# Side-chain swaps in a minibinder against DNA polymerase III subunit chi

The binder covers a surface of DNA polymerase III subunit chi, from Gammaproteobacteria, that consists mostly of loops and adjoining helices. It presents aromatic rings, prolines, a few acidic side chains and exposed backbone. The binder is a helical minibinder of 94 residues. All structures and binding effects described here come from computational prediction, not from experiment.

Target sequence: MTQEISFISAGEDEKEAISFLLKFVEEKFLELGSSPQNKINLRCNDAAQANELDQKLWDDLDEVFLAHKISNDTKIPSCPVEISYPGIKVKNDFSTLINLNPKLPPDYQDYDAVFQIVIKDNASLQNQARESFKQCKIDGFDPTYIN

Starting binder sequence: SKEEEKKNEKIIKDLSKEQDKVMKEVKKDKDSKKVLRIIKKFGIKMLKTYKKSKSKKVKKVIREFVFENQDFVEKNFDIKKNEEARDTLKVLYN

Predicted starting complex, target first:
């Protein structure tokens, strides 16, 4: 059952949002104790963005080992951080959702914690974030907004 | 530098030999606690080397071995019921 929903303002454009996201993922990974029972689903827009995030998690956090994969990669075992996007199957064993996609997935209520990343520089994305925030309230949750 | 490349090649060779030895030993050993301790001990060594290395080639090799060892643990142990297996995976994750 979802215990926390936070909408987090992460920069003025996608580049700034991704830089913030990498550090935020590392922070949550370390906070959760890198446990196989406390897995993070990092949800993005599409396969191209998933590949970019996968590579940046290896390269841009260069003094950290953070086991991760794109969730549909069958050659790599289950990881504490898995990247997903609409259209791929995701196992129901994640406790935390970090969502870069402007839309919350329909199953967001199945996570213990949900973090929606909001990019400031696009009126359409801002409006989608506002609609998602309202939907969370309609669904019975009390989301917070963090600048 | 050619000296750094030779050092890195030796690191990769030594890790590869140890990975082969570890996998041969754990595949034939029936003692679950011993198997997990062998994997955990080598995992700690690999991740220390990873964090100190400036070589993308060394890091990529360690990544592959760590994932191979994670796969072995997940396939041979019930992660939900075995605390030592969970602790071993925790080491291999970070």
């Amino acid at each position: 059952m979802t215990q926390e929903i936070s909408f987090i303002s992460a920069g003025e454009d996608e580049k700034e949002a991704i830089s913030f996201l990498l550090k935020f993922v590392e922070e949550k990974f370390l906070e959760l104790g890198s446990s196989p029972q406390n897995k993070i689903n990092l949800r993005c827009n599409d396969a191209a963005q998933a590949n970019e995030l996968d590579q940046k998690l290896w390269d841009d956090l260069d003094e950290v080992f953070l086991a991760h994969k794109i969730s549909n990669d069958t050659k790599i075992p289950s990881c504490p951080v898995e990247i997903s996007y609409p259209g791929i199957k995701v196992k129901n064993d994640f406790s935390t959702l970090i969502n870069l996609n402007p839309k919350l997935p329909p199953d967001y209520q199945d996570y213990d914690a949900v973090f929606q990343i909001v990019i400031k520089d696009n009126a359409s994305l801002q409006n989608q974030a506002r609609e998602s925030f309202k939907q969370c309230k309609i669904d019975g949750f009390d989301p917070t907004y963090i600048n | 530098s050619k000296e750094e490349e030779k050092k890195n090649e030796k690191i990769i060779k030594d890790l590869s030999k140890e990975q082969d030895k570890v996998m041969k030993e754990v595949k034939k050993d029936k003692d679950s606690k011993k198997v997990l301790r062998i994997i955990k001990k080598f995992g700690i060594k690999m991740l220390k080397t990873y964090k100190k290395s400036k070589s993308k080639k060394v890091k990529k090799v360690i990544r592959e071995f760590v994932f191979e060892n994670q796969d072995f643990v997940e396939k041979n142990f019930d992660i939900k019921k075995n605390e030592e297996a969970r602790d071993t995976l925790k080491v291999l994750y970070n």

Each step makes one or two swaps in the parent sequence, meaning the best design up to that point, and is compared with it.

## Step 1: Y50M

The predicted affinity conferred by Y50M falls far below that of the parent sequence. In the parent, Y50 on binder helix 2 rests against target F65. With methionine there, the binder cannot be placed reliably. A flexible chain may be a poor substitute for a broad ring beside this phenylalanine. The swap is dropped.

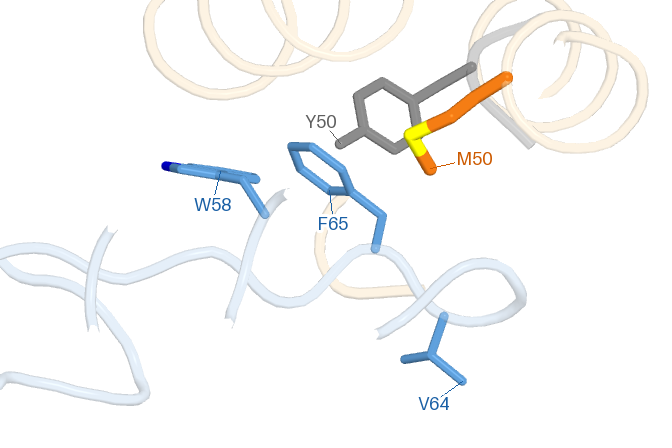
Y50M near target W58, V64 and F65, with the old side chain in gray, the new one in orange and target residues in blue. The close-ups each come from a single predicted structure, whose polar contacts are dashed; only those that persist from model to model count as bonds in the text.

## Step 2: E74Y

Set against the parent sequence, E74Y is computed to bind much worse. E74, on binder helix 3, only grazes target P77 and S78, yet the tyrosine variant has no dependable binding pose. The ring may be too bulky for this margin of the interface, although such light contacts do not establish a cause. E74 stays.

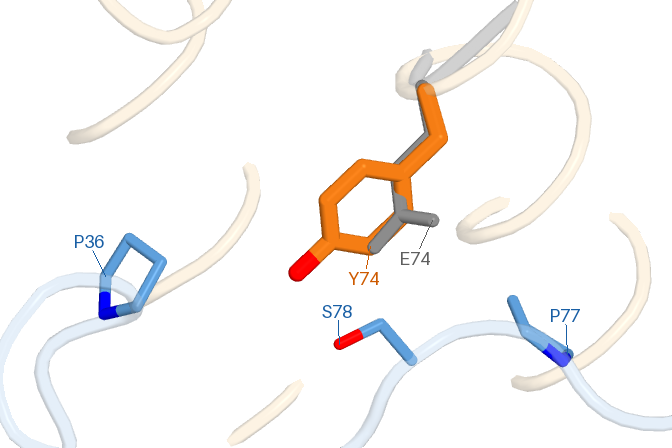
E74Y, overlaid on the parent's pose, with target P36, P77 and S78.

## Step 3: Q70R and K90S

Consider Q70R together with K90S: predicted affinity is sharply lowered. On helix 3, Q70 lies against target P77, whereas arginine hydrogen-bonds to the backbone of target S78 and touches C79. On helix 4, K90 brushes target S34, and serine forms a hydrogen bond to that residue's backbone.

Meanwhile, binder Y93 loses its backbone-to-backbone hydrogen bond with target A67. The new polar contacts may not make up for that loss, but this step cannot say which swap is responsible. The pair is discarded.

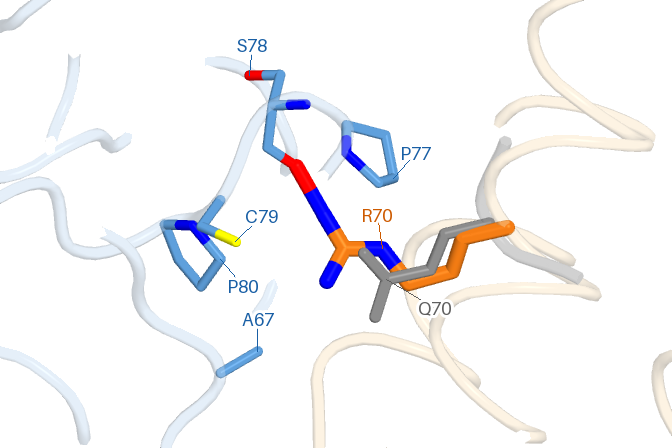
Q70R with target A67, P77, S78, C79 and P80.

## Step 4: F67L and E74A

F67L with E74A gives a worse binder in the prediction. Binder F67, on helix 3, spans target W58, I76, P77 and C79, while leucine reaches only W58 and I76. Alanine gives up the light contacts of E74.

The binder also shifts. Its L47 meets target V64, and its Y50 touches W58 and hydrogen-bonds to D59. However, binder Y93 loses target S34, P36 and the backbone bond to A67. Leucine plausibly underfills the hydrophobic patch, though the two swaps are not separated. Neither is kept.

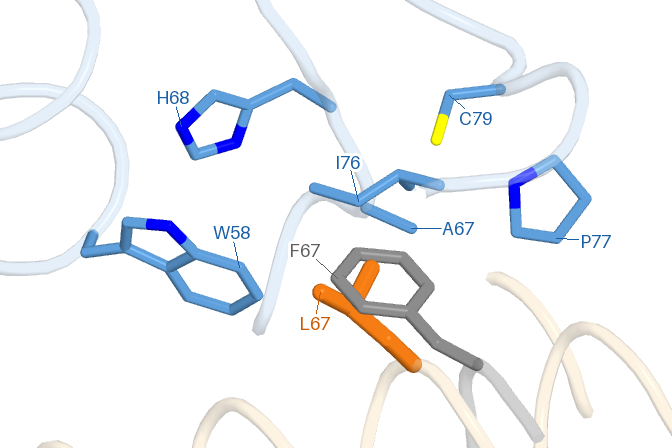
F67L with target W58, A67, H68, I76, P77 and C79.

## Step 5: R63L and I79K

The modelled affinity conferred by R63L and I79K trails that of the parent sequence by a wide margin. R63 on helix 3 lies against target W58, and I79, in a binder loop, contacts target P36. The variant yields no trustworthy complex. Leucine lacks the flat, charged group that suits arginine to a tryptophan ring, and lysine brings charge to a nonpolar contact. Either could be costly, and both are dropped.

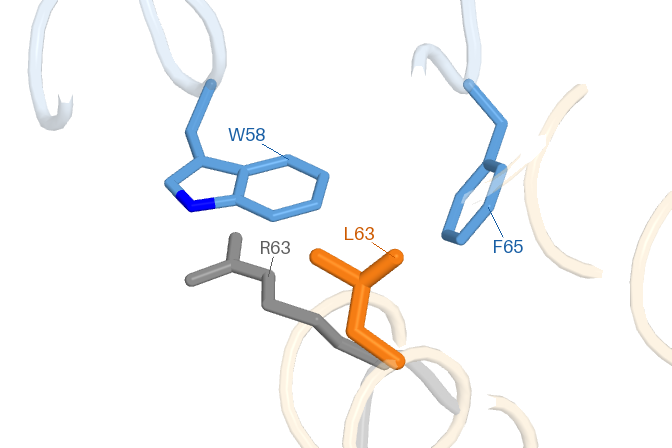
R63L, overlaid on the parent's pose, with target W58 and F65.

## Step 6: D20K and K51R

Compared with the parent sequence, D20K with K51R is predicted to bind better. Position 20, on helix 1, makes no lasting contact with the target before or after. On helix 2, K51 only skims target E63 and F65, whereas arginine settles against E63.

The longer basic side chain may suit this acidic neighbor. D20K also makes the binder more positive and could act indirectly, so the credit is unassigned. Both swaps enter the parent sequence.

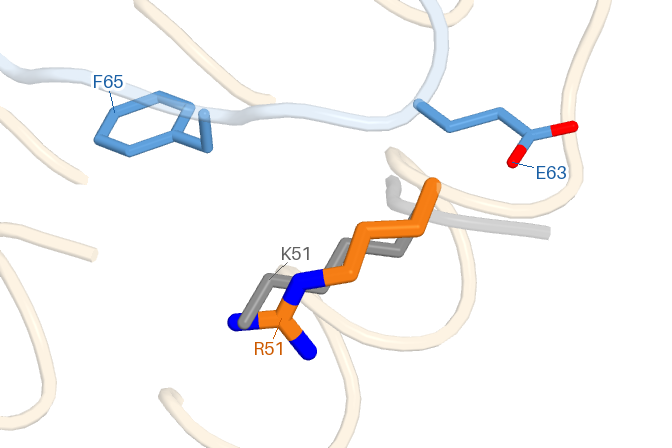
K51R with target E63 and F65.

## Step 7: K56P and F67L

With K56P and F67L, expected affinity is greatly lowered. In the current parent, K56 on helix 3 forms a salt bridge with target D59, and F67 occupies its hydrophobic patch. The variant finds no reliable pose. Proline removes the charge and can disturb a helix, which may compound the smaller reach of leucine seen in step 4. The parent is unchanged.

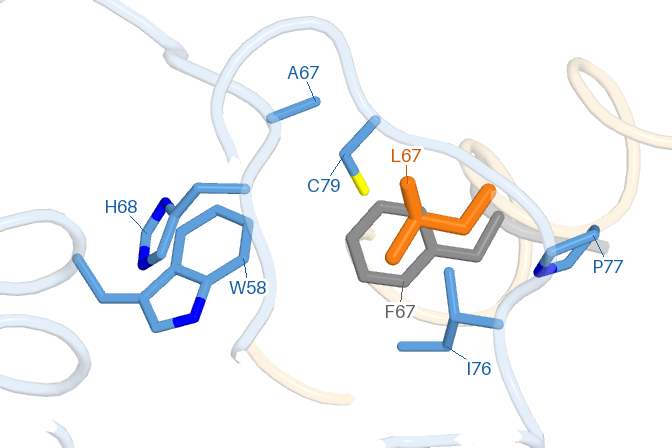
F67L beside target W58, A67, H68, I76, P77 and C79.

## Step 8: K90S

K90S alone makes a better predicted binder. In this parent, K90 leans on target S34 and S35. Serine stays against S34 and adds hydrogen bonds involving the backbones of both partners. A small polar residue seems to let helix 4 fit closely to this loop.

The result suggests that Q70R, or the combination, caused the decline in step 3, although the parent has changed since then. K90S is carried forward.

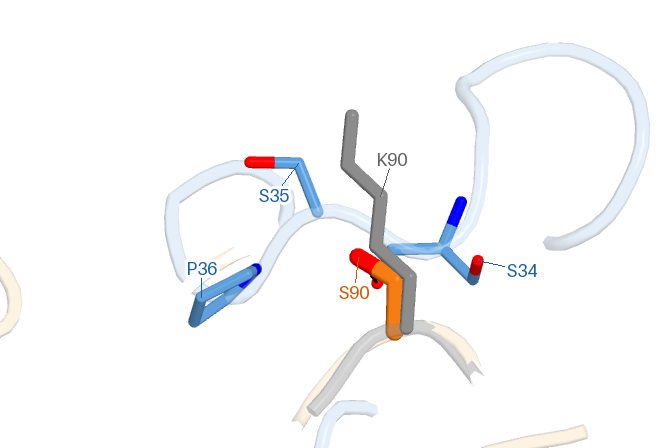
K90S with target S34, S35 and P36.

## Step 9: R63W

The computed affinity conferred by R63W is far below that of the parent sequence. Here binder R63 both rests on target W58 and forms a salt bridge with D59. With tryptophan, no convincing pose emerges. As with leucine in step 5, a hydrophobic replacement removes a positive charge that appears well matched to an aromatic ring beside an acid. R63 is retained.

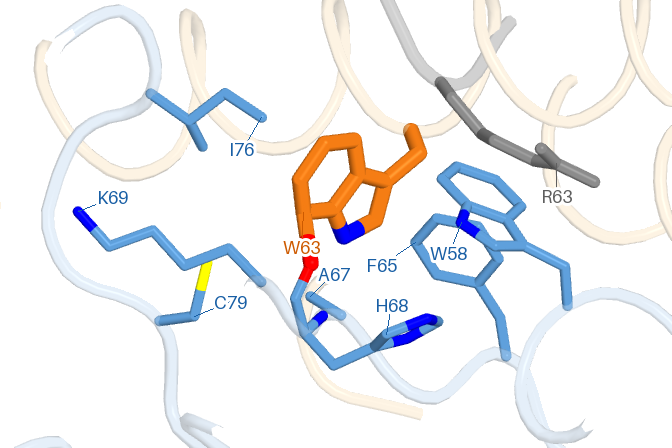
R63W with target W58, F65, A67, H68, K69, I76 and C79.

## Step 10: S16T and N69M

Against the parent sequence, S16T with N69M is about equivalent in predicted binding. Neither position 16 on helix 1 nor position 69 on helix 3 holds a contact with the target, with either side chain. This probably explains the tolerance. The swaps are not adopted.

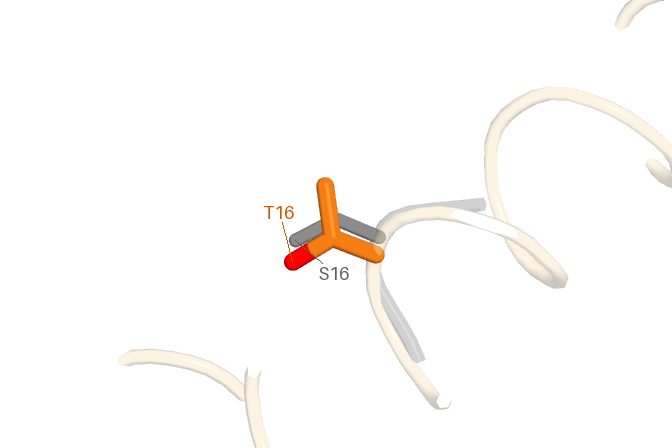
S16T, with no target residue near enough to be drawn.

## Step 11: R63D and Y93H

When R63D is combined with Y93H, modelled affinity is steeply lowered. R63 engages target W58 and D59. Y93, on helix 4, nestles among target S34, P36, A67 and P80, with a backbone hydrogen bond to A67. The variant cannot be positioned with confidence.

Aspartate would put a negative charge near D59, and histidine offers a smaller, more polar ring than tyrosine. Their separate costs are unknown, and both are rejected.

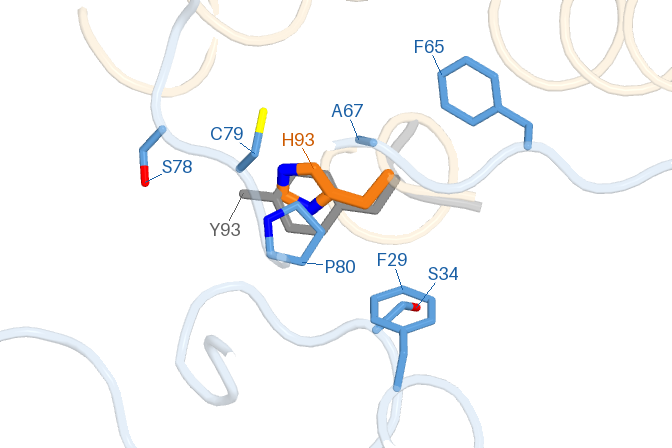
Y93H, overlaid on the parent's pose, with target F29, S34, F65, A67, S78, C79 and P80.

## Step 12: K48R and Q70M

K48R with Q70M yields a better binder by prediction. Position 48 on helix 2 stays clear of the target with either residue. Q70 now only skirts target A67, P77 and S78, whereas methionine sits firmly against A67 and P77. Binder E74 also gains a hydrogen bond to the backbone of target S78. In exchange, binder R51 loosens from target E63, and binder S90 loses part of its contact with S34.

A nonpolar side chain between alanine and proline is the likelier source of the gain, though Q70M is not tested alone. Both swaps join the parent sequence.

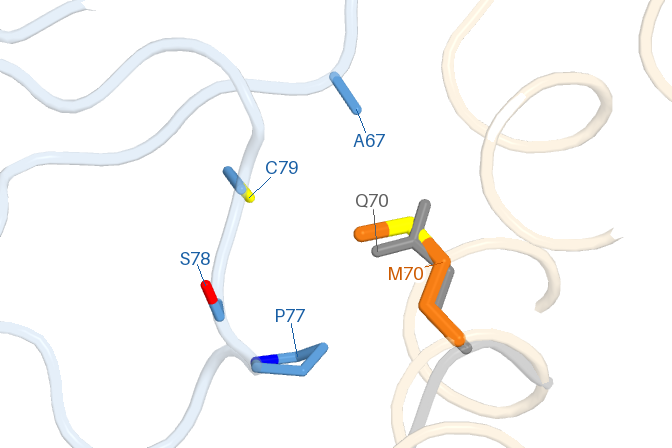
Q70M with target A67, P77, S78 and C79.

## Step 13: D71Y

The predicted affinity conferred by D71Y roughly equals that of the parent sequence. Aspartate and tyrosine at this helix 3 position both touch target P77. Binder S90 recovers its closer contact with target S34, while binder Y93 loses contact with target F29. These changes may offset each other, and the ring finds no additional partner. D71 stays.

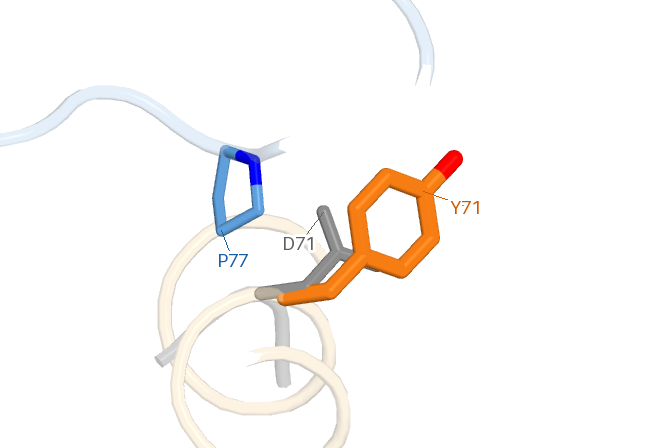
D71Y with target P77.

## Step 14: Y50Q and R63K

Relative to the parent sequence, Y50Q with R63K is computed to bind worse. Glutamine still touches target F65, lysine still touches target W58, and binder Y93 gains contact with target S34. The pattern of contacts therefore does not explain the decline. One possibility is that the flat groups of tyrosine and arginine meet aromatic rings better than their replacements do. Neither swap is kept.

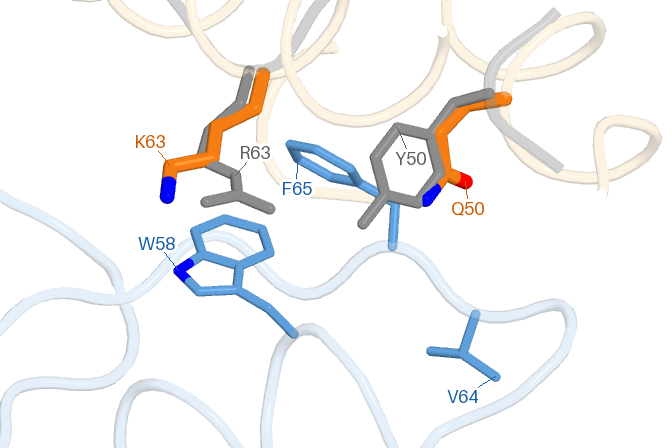
Y50Q and R63K with target W58, V64 and F65.

## Step 15: R51K and L89F

Pairing R51K with L89F lowers expected affinity considerably. Position 51 only grazes target E63 with either residue. On helix 4, L89 rests against target P36, but phenylalanine leaves it and merely brushes S78.

Binder R86 loses contact with target Q37, and binder Y93 loses S35 and its backbone bond to A67. New contacts from binder K59, F67 and E74, to target D62, A67 and S78 respectively, do not appear to compensate. The larger ring may unseat helix 4, although a contribution from R51K is not excluded. Both are discarded.

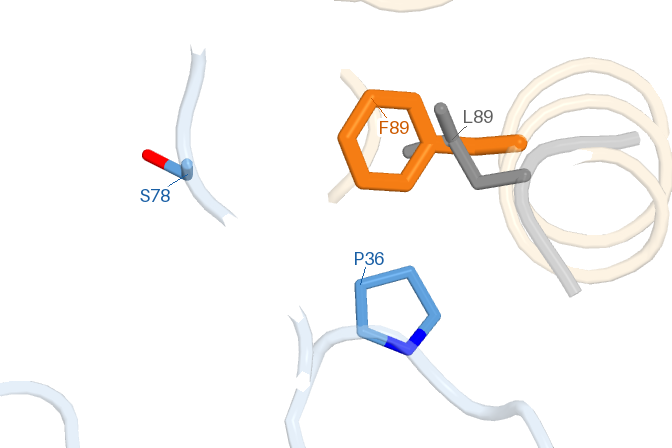
L89F with target P36 and S78.

## The resulting design

The best design is the one from step 12, carrying D20K, K48R, K51R, Q70M and K90S. It is predicted to bind far better than the starting design, and its interface is modelled with confidence.

Final binder sequence: SKEEEKKNEKIIKDLSKEQKKVMKEVKKDKDSKKVLRIIKKFGIKMLRTYRKSKSKKVKKVIREFVFENMDFVEKNFDIKKNEEARDTLSVLYN

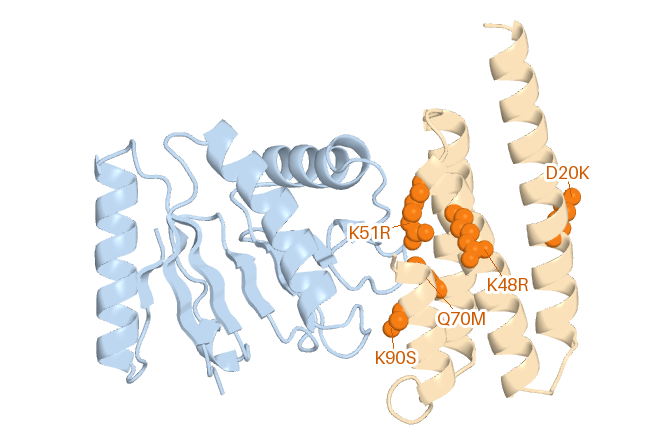
The whole final complex, with the target in pale blue, the binder in pale orange and side chains that differ from the start as orange spheres.

## What the predictions favor against this target

The predictions favor a hydrophobic center. Binder L47, Y50 and V66 surround target F65, with tyrosine preferred at 50. Binder F67 bridges target W58, I76, P77 and C79, and methionine at 70 extends the cover over target A67 and P77. Arginine appears best at binder position 63, against target W58 and near D59. Every variant that replaces it fares worse, though only tryptophan is tested alone.

At the target loop from S34 to Q37, the models favor close fit: aliphatic I79 and L89 against P36, R86 hydrogen-bonded to Q37, and a small serine at 90 bonded to the S34 backbone. Binder Y93 lies among target F29, S35, P36 and P80. Its backbone bond to target A67 seems worth preserving, since each variant seen to lose it is predicted to bind worse.

The predictions disfavor tyrosine at binder position 74 and, with less certainty because the swaps come in pairs, proline at 56, leucine at 67, positive charge at 70 or 79, phenylalanine at 89 and histidine at 93. Positions 16, 69 and 71 tolerate the swaps tried. Across the series, added hydrogen bonds do not reliably improve predicted binding when established contacts are displaced.